A protein surface where a helix lies beside a strand poses a mixed chemical problem. Backbone groups need hydrogen bond partners, greasy side chains benefit from cover, and charged ones are costly to pull out of water. Here a nanobody meets such a site on an ArsC family reductase from Gammaproteobacteria. All structures and binding effects below come from computation, not from experiment.

The target sequence: MILYGIKNCDTVKKARKWLEQNEHAFEFHDFRQDGLTEQQVENWAKLIGWETLFNKRSTSYRALADDVKASLNEASAIKLMTEQPTLIKRPVLERDNQIINGFKADSYQAWLNQ

The starting nanobody, numbered sequentially rather than by an antibody scheme: QVQLAETGGGLVQPGGARTLSCAASESVSSLRTVGWYRQAPGKPRELVAEIDKDGDTYYGDSLKGRFTISRDNAANTVNLQMNNLAPEDTALYYCNAIKTDGDTGTEYWGQGTQVTVSS

The nanobody's CDR3 loop runs along the target's N97 to N101, while residues from CDR1, CDR3 and the framework meet the target's helical K46, L47 and I48. Each round alters the working design, the best so far, and is compared with it. Changes always name binder residues.

What does R32I+G105N do? R32, in CDR1, hydrogen bonds to the backbone of target K46, and G105, in CDR3, pairs backbone to backbone with target I99. The variant ranks far worse, with no reliable placement on the target. This round cannot divide the blame between the changes.

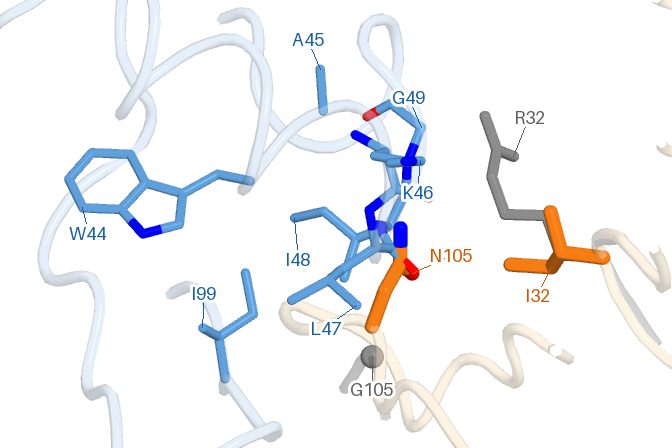
R32I+G105N laid onto the earlier pose near target K46 and I99, with old side chains gray, new ones orange and target residues blue. Each close-up shows one of several predicted models, with close polar atoms joined by dashes; the discussion ignores those that don't recur across predictions.

How does E107M fare? The CDR3 glutamate hydrogen bonds to target N97 through its backbone. Methionine is predicted to bind more tightly and enters the working design. It keeps the backbone pairing and adds contact with target L47, suggesting that a flexible, nonpolar side chain suits the spot beside this leucine.

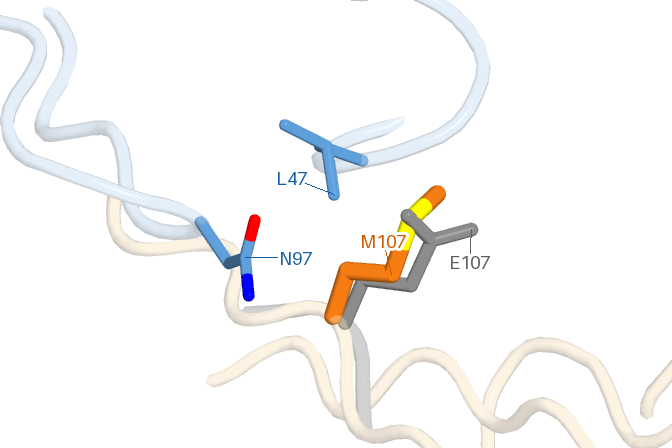
E107M with target L47 and N97.

What about G105A, which adds just a methyl group to the glycine paired with target I99? It ranks far worse, and no dependable complex emerges. There may be no room for a side chain, or the loop may need a backbone shape that only glycine adopts easily.

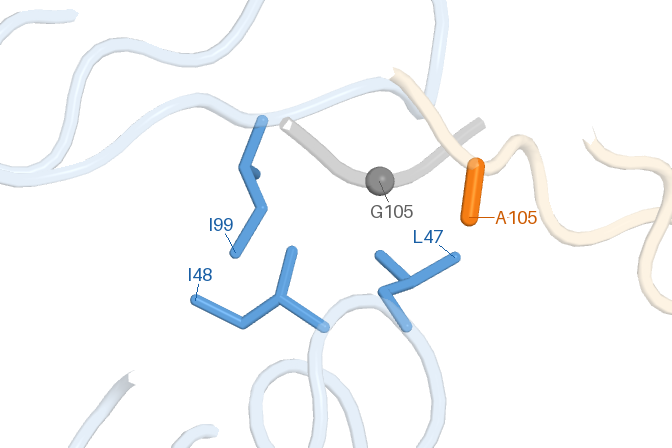
G105A with target L47, I48 and I99.

What happens with D103V? This CDR3 aspartate forms a salt bridge with target K89, and both touches and pairs backbones with target N101. The variant is expected to be a stronger binder, and is kept. Valine holds the backbone pairing and rests on target I100. The loop's other contacts shift: T104 gains target I100 and W111, and M107 reaches target K46, while T100 lets go of target L47 and I48 and T106 loses its hydrogen bond to target Q98. Covering nonpolar surface apparently outweighs the lost polar bonds.

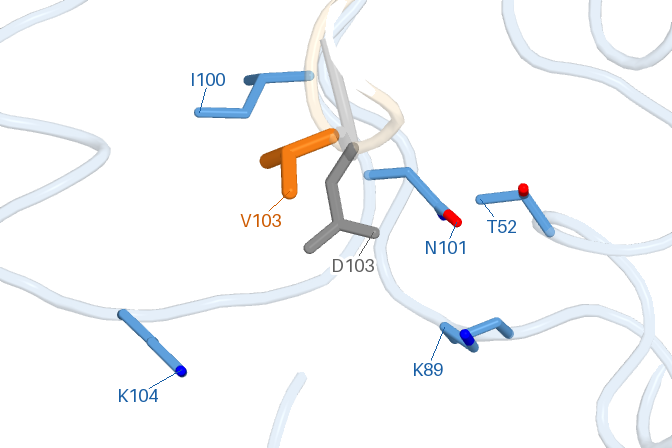
D103V with target K89, I100 and N101.

And the reversal M107E? The methionine now lies against target K46 and L47. Restoring glutamate ranks worse. It makes a salt bridge to target K46, but the binder's E50, in CDR2, loses its own. One bridge seems merely to replace another, at the cost of methionine's packing.

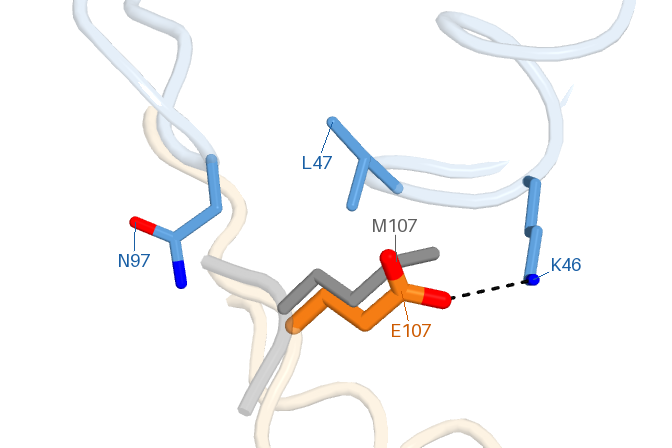
M107E with target K46, L47 and N97.

Where does R32N lead? In the working design, the arginine leans on target K46 and hydrogen bonds to the backbones of target A45 and K46. Asparagine ranks far worse, leaving the binding pose uncertain. It can donate hydrogen bonds, but is probably too short to reach the same carbonyls.

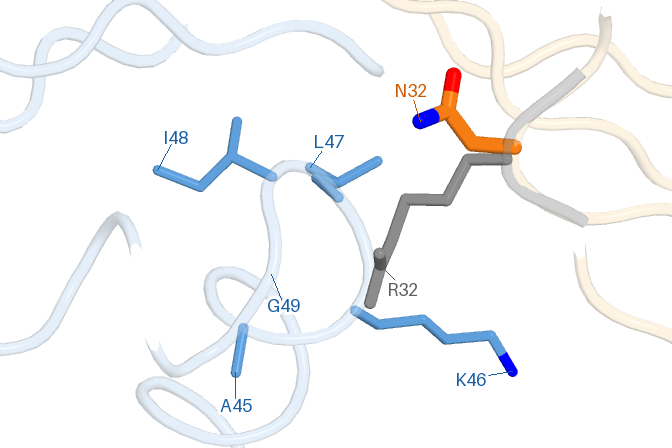
R32N laid onto the earlier pose near target A45 and K46.

What comes of G102R, at a CDR3 glycine that only grazes target T52? The variant ranks far worse and finds no convincing pose. So faint a contact does not explain this, though the loop may rely on glycine to turn.

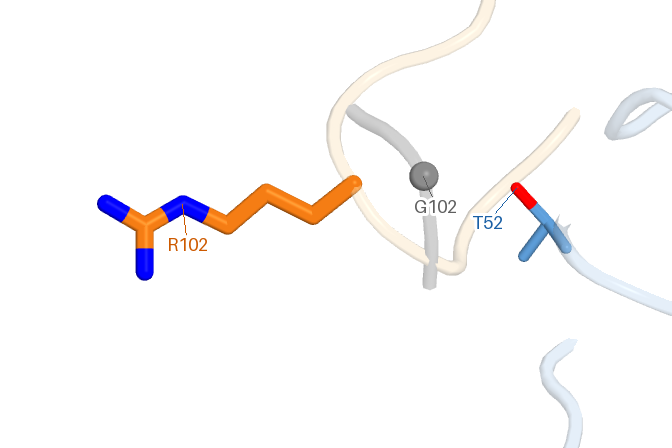
G102R with target T52.

How does T104I+G105N compare? T104, in CDR3, sits on target I100 and W111, and G105 pairs with target I99. The combination ranks far worse, without a trustworthy model of the complex. Since even alanine was costly at 105, asparagine is the likelier cause, but isoleucine is not tested alone.

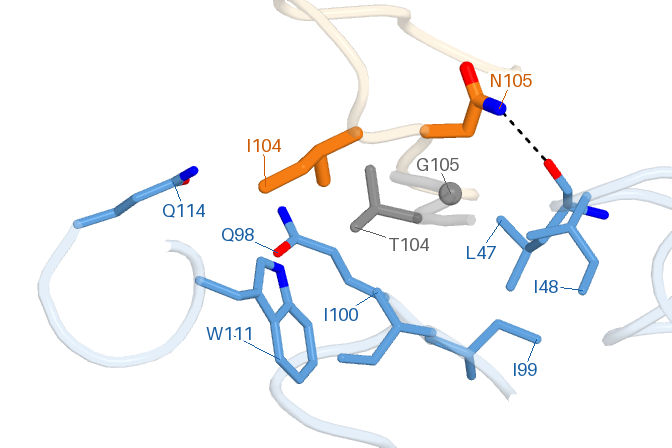
T104I+G105N with target I99, I100 and W111.

What is the effect of T106F, where a CDR3 threonine lies against target Q98? Phenylalanine ranks far worse, and the nanobody cannot be placed with confidence. A large, rigid ring may not fit this close to the target's strand.

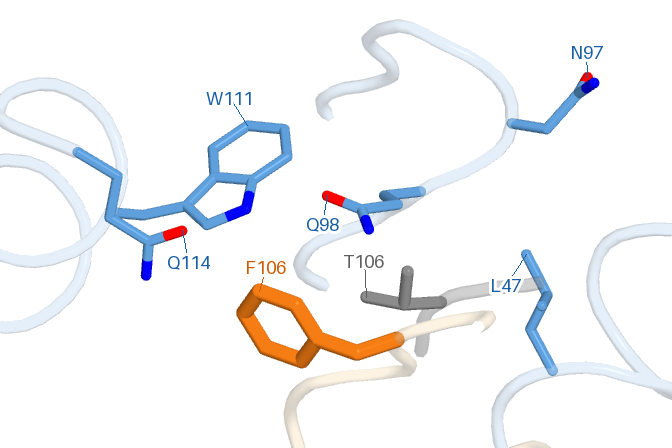
T106F with target N97, Q98 and W111.

How does R32Q perform? It puts an amide longer than asparagine in place of the arginine that bonds to the backbones of target A45 and K46. It ranks far worse, again with no settled pose. A neutral donor seems insufficient: arginine's reach, its charge or both may matter, since carbonyls near the end of a helix welcome a positive partner.

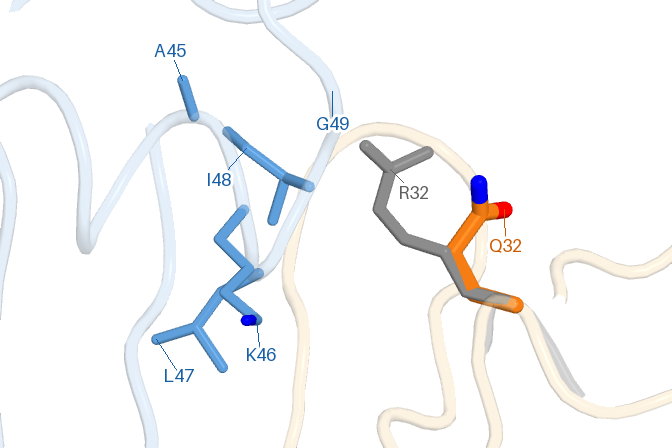
R32Q laid onto the earlier pose near target A45 and K46.

What about its CDR1 neighbor, with T33F? The threonine has no consistent contact with the target. Phenylalanine is predicted to bind more tightly and joins the working design. Its ring settles against target K46, which M107 stops touching. Lysine has a long hydrocarbon stem beneath its charge, and the ring plausibly covers it well.

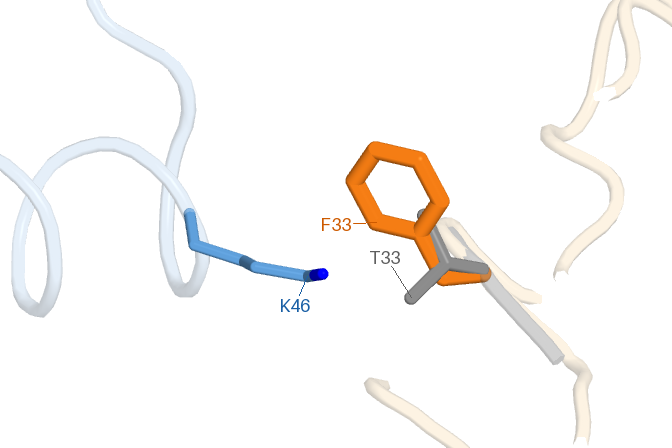
T33F with target K46.

What does V103Y+T106N bring? V103 rests on target I100 and pairs with target N101, while T106 touches target Q98. The variant is expected to be a weaker binder. All those contacts survive, with tyrosine also reaching target S107 and asparagine adding a hydrogen bond to target Q98. The contacts therefore do not explain the drop, and neither change can be singled out.

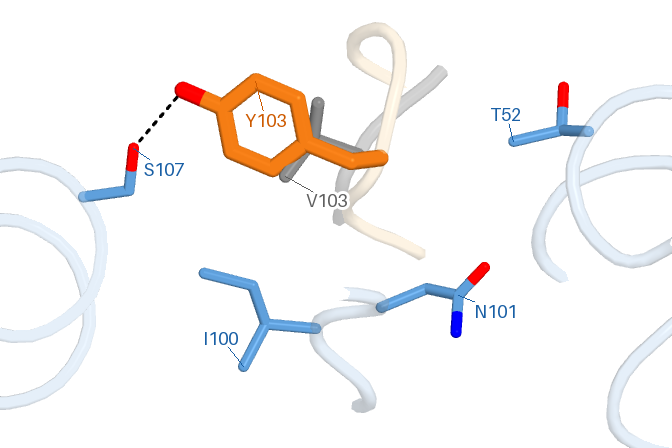
V103Y, from V103Y+T106N, with target I100, N101 and S107.

How does G102Q turn out, at the glycine that brushes target T52? It ranks worse, though the complex still has a defined pose. Glutamine only skims target I48 and T52. The binder's T100 recovers its contacts with target L47 and I48, but V103 moves from target I100 to N101. Taken with G102R, this suggests that a long side chain here disturbs how the loop sits.

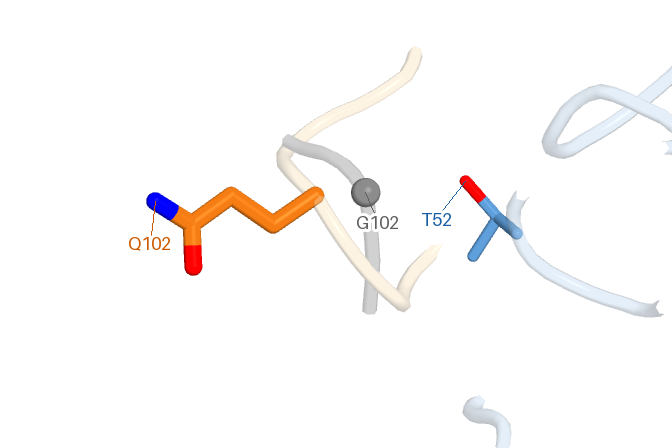
G102Q with target T52.

What follows from G105Q, a flexible polar side chain at the position paired with target I99? It ranks far worse and yields no reliable pose. Flexibility does not appear to make up for losing glycine.

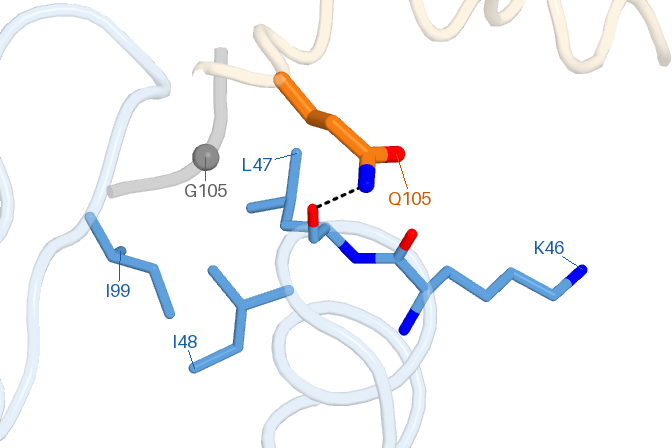
G105Q with target L47, I48 and I99.

What does I98Q do? This isoleucine, near the base of CDR3, presses against target K46 and L47. Glutamine ranks far worse, with the binding geometry unresolved. It probably cannot reproduce isoleucine's compact, nonpolar fit against the helix.

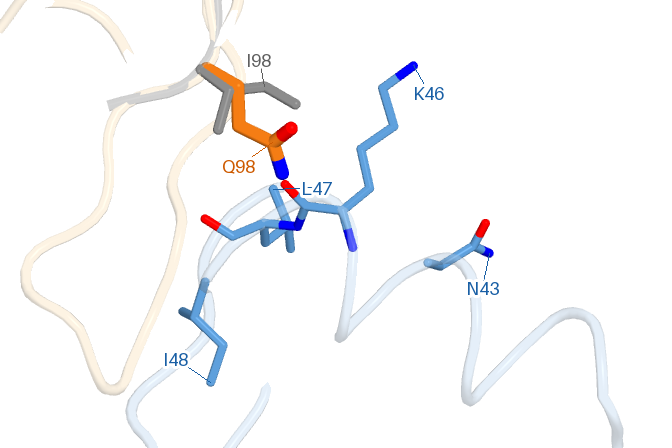
I98Q laid onto the earlier pose near target K46 and L47.

And I98M, which keeps the side chain facing target K46 and L47 nonpolar? It also ranks far worse and gives no credible complex. Greasiness alone is apparently not enough. Glutamine and methionine both lack isoleucine's branch next to the backbone, so shape may be what counts.

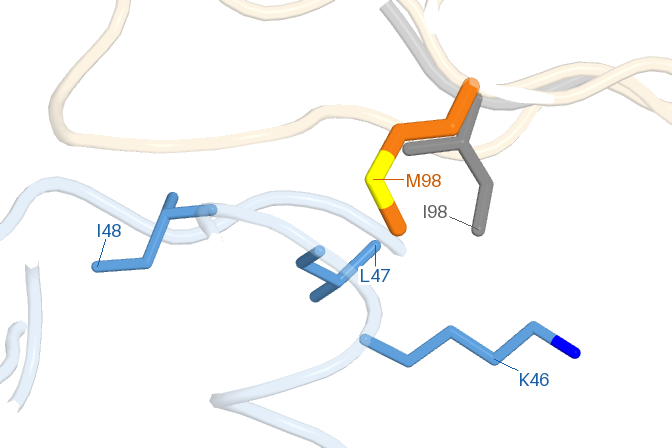
I98M laid onto the earlier pose near target K46 and L47.

How does G105Y fare, setting an aromatic ring where the backbone meets target I99? The variant ranks far worse, and its placement is uncertain. Small, polar and aromatic replacements have now behaved alike, which points to a need for glycine itself.

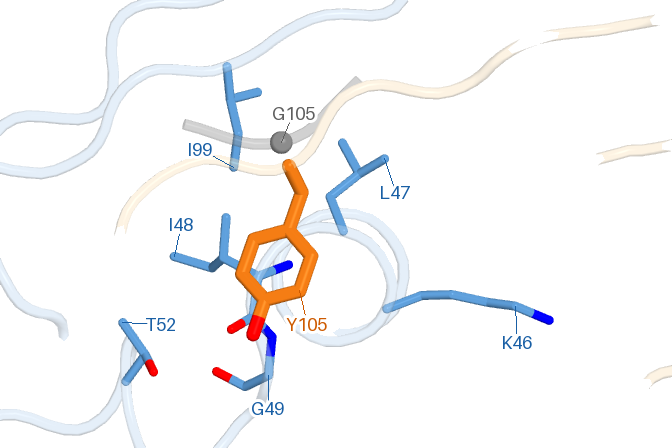
G105Y with target L47, I48 and I99.

What happens with T104V+T106A? The first threonine lies on target I100 and W111, the second on target Q98. The pair is predicted to bind more tightly and becomes the working design. Both positions keep their partners. Valine has threonine's shape without the hydroxyl, which should suit a nonpolar patch, and alanine still reaches target Q98. Shedding partly buried hydroxyls may help, but neither change can be credited alone.

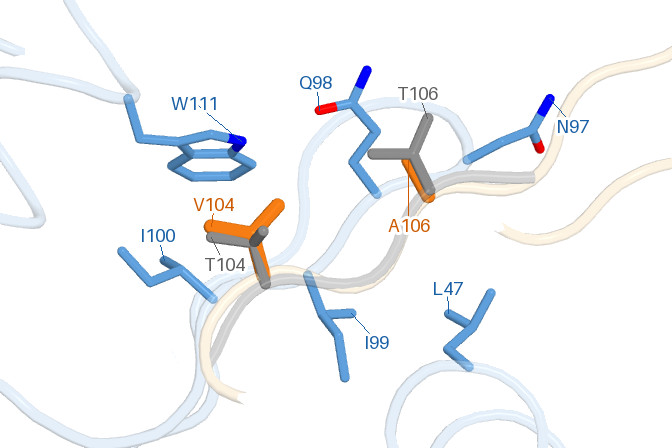
T104V+T106A with target Q98, I100 and W111.

What does R32I do by itself? It removes the arginine that touches target K46 and bonds to the backbones of target A45 and K46. It ranks far worse, with no dependable pose. Isoleucine lacks the reach and charge that the amides also lacked, and its side chain cannot hydrogen bond at all.

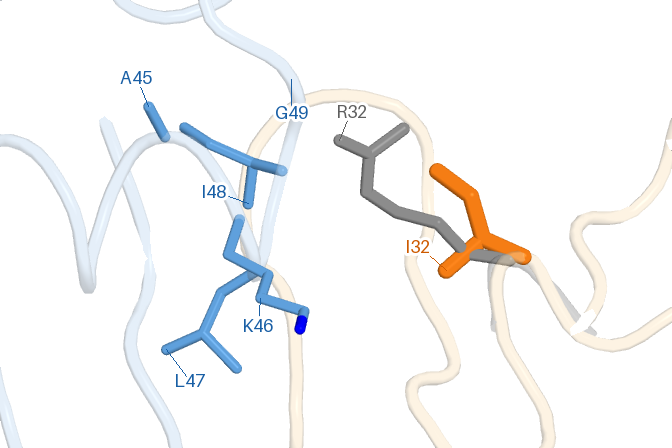
R32I laid onto the earlier pose near target A45 and K46.

The best design overall carries T33F+D103V+T104V+T106A+E107M. It ranks far better than the starting nanobody, and its interface is predicted with confidence.

Its sequence: QVQLAETGGGLVQPGGARTLSCAASESVSSLRFVGWYRQAPGKPRELVAEIDKDGDTYYGDSLKGRFTISRDNAANTVNLQMNNLAPEDTALYYCNAIKTDGVVGAMYWGQGTQVTVSS

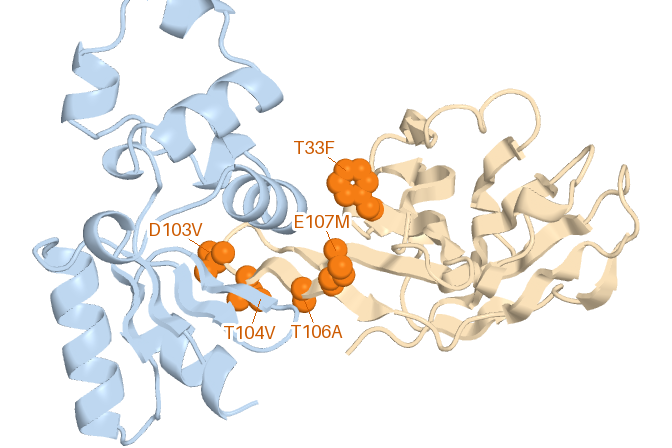
The final complex, with the target pale blue, the binder pale orange and side chains that differ from the start as orange spheres.

So what does this target want? At the helix, the predictions favor surrounding target K46. The binder's R32 bonds to the backbone there and at target A45, F33 and I98 pack against the lysine, Y37 supplies a hydrogen bond and E50 a salt bridge. Nearby, I98 and M107 cover target L47, and T100 covers target I48. Arginine at 32 and isoleucine at 98 outrank every replacement tried.

Along the strand, the predictions favor backbone pairing from binder positions 103, 105 and 107 to target N101, I99 and N97, with modest nonpolar side chains alongside: valines at 103 and 104 over the target's I100 and W111 patch, and alanine at 106 against target Q98. They disfavor any side chain tried at 105, long ones at 102 and a bulky ring at 106. At 103 and 107, nonpolar packing ranks above an acidic residue, even when the acid makes a salt bridge.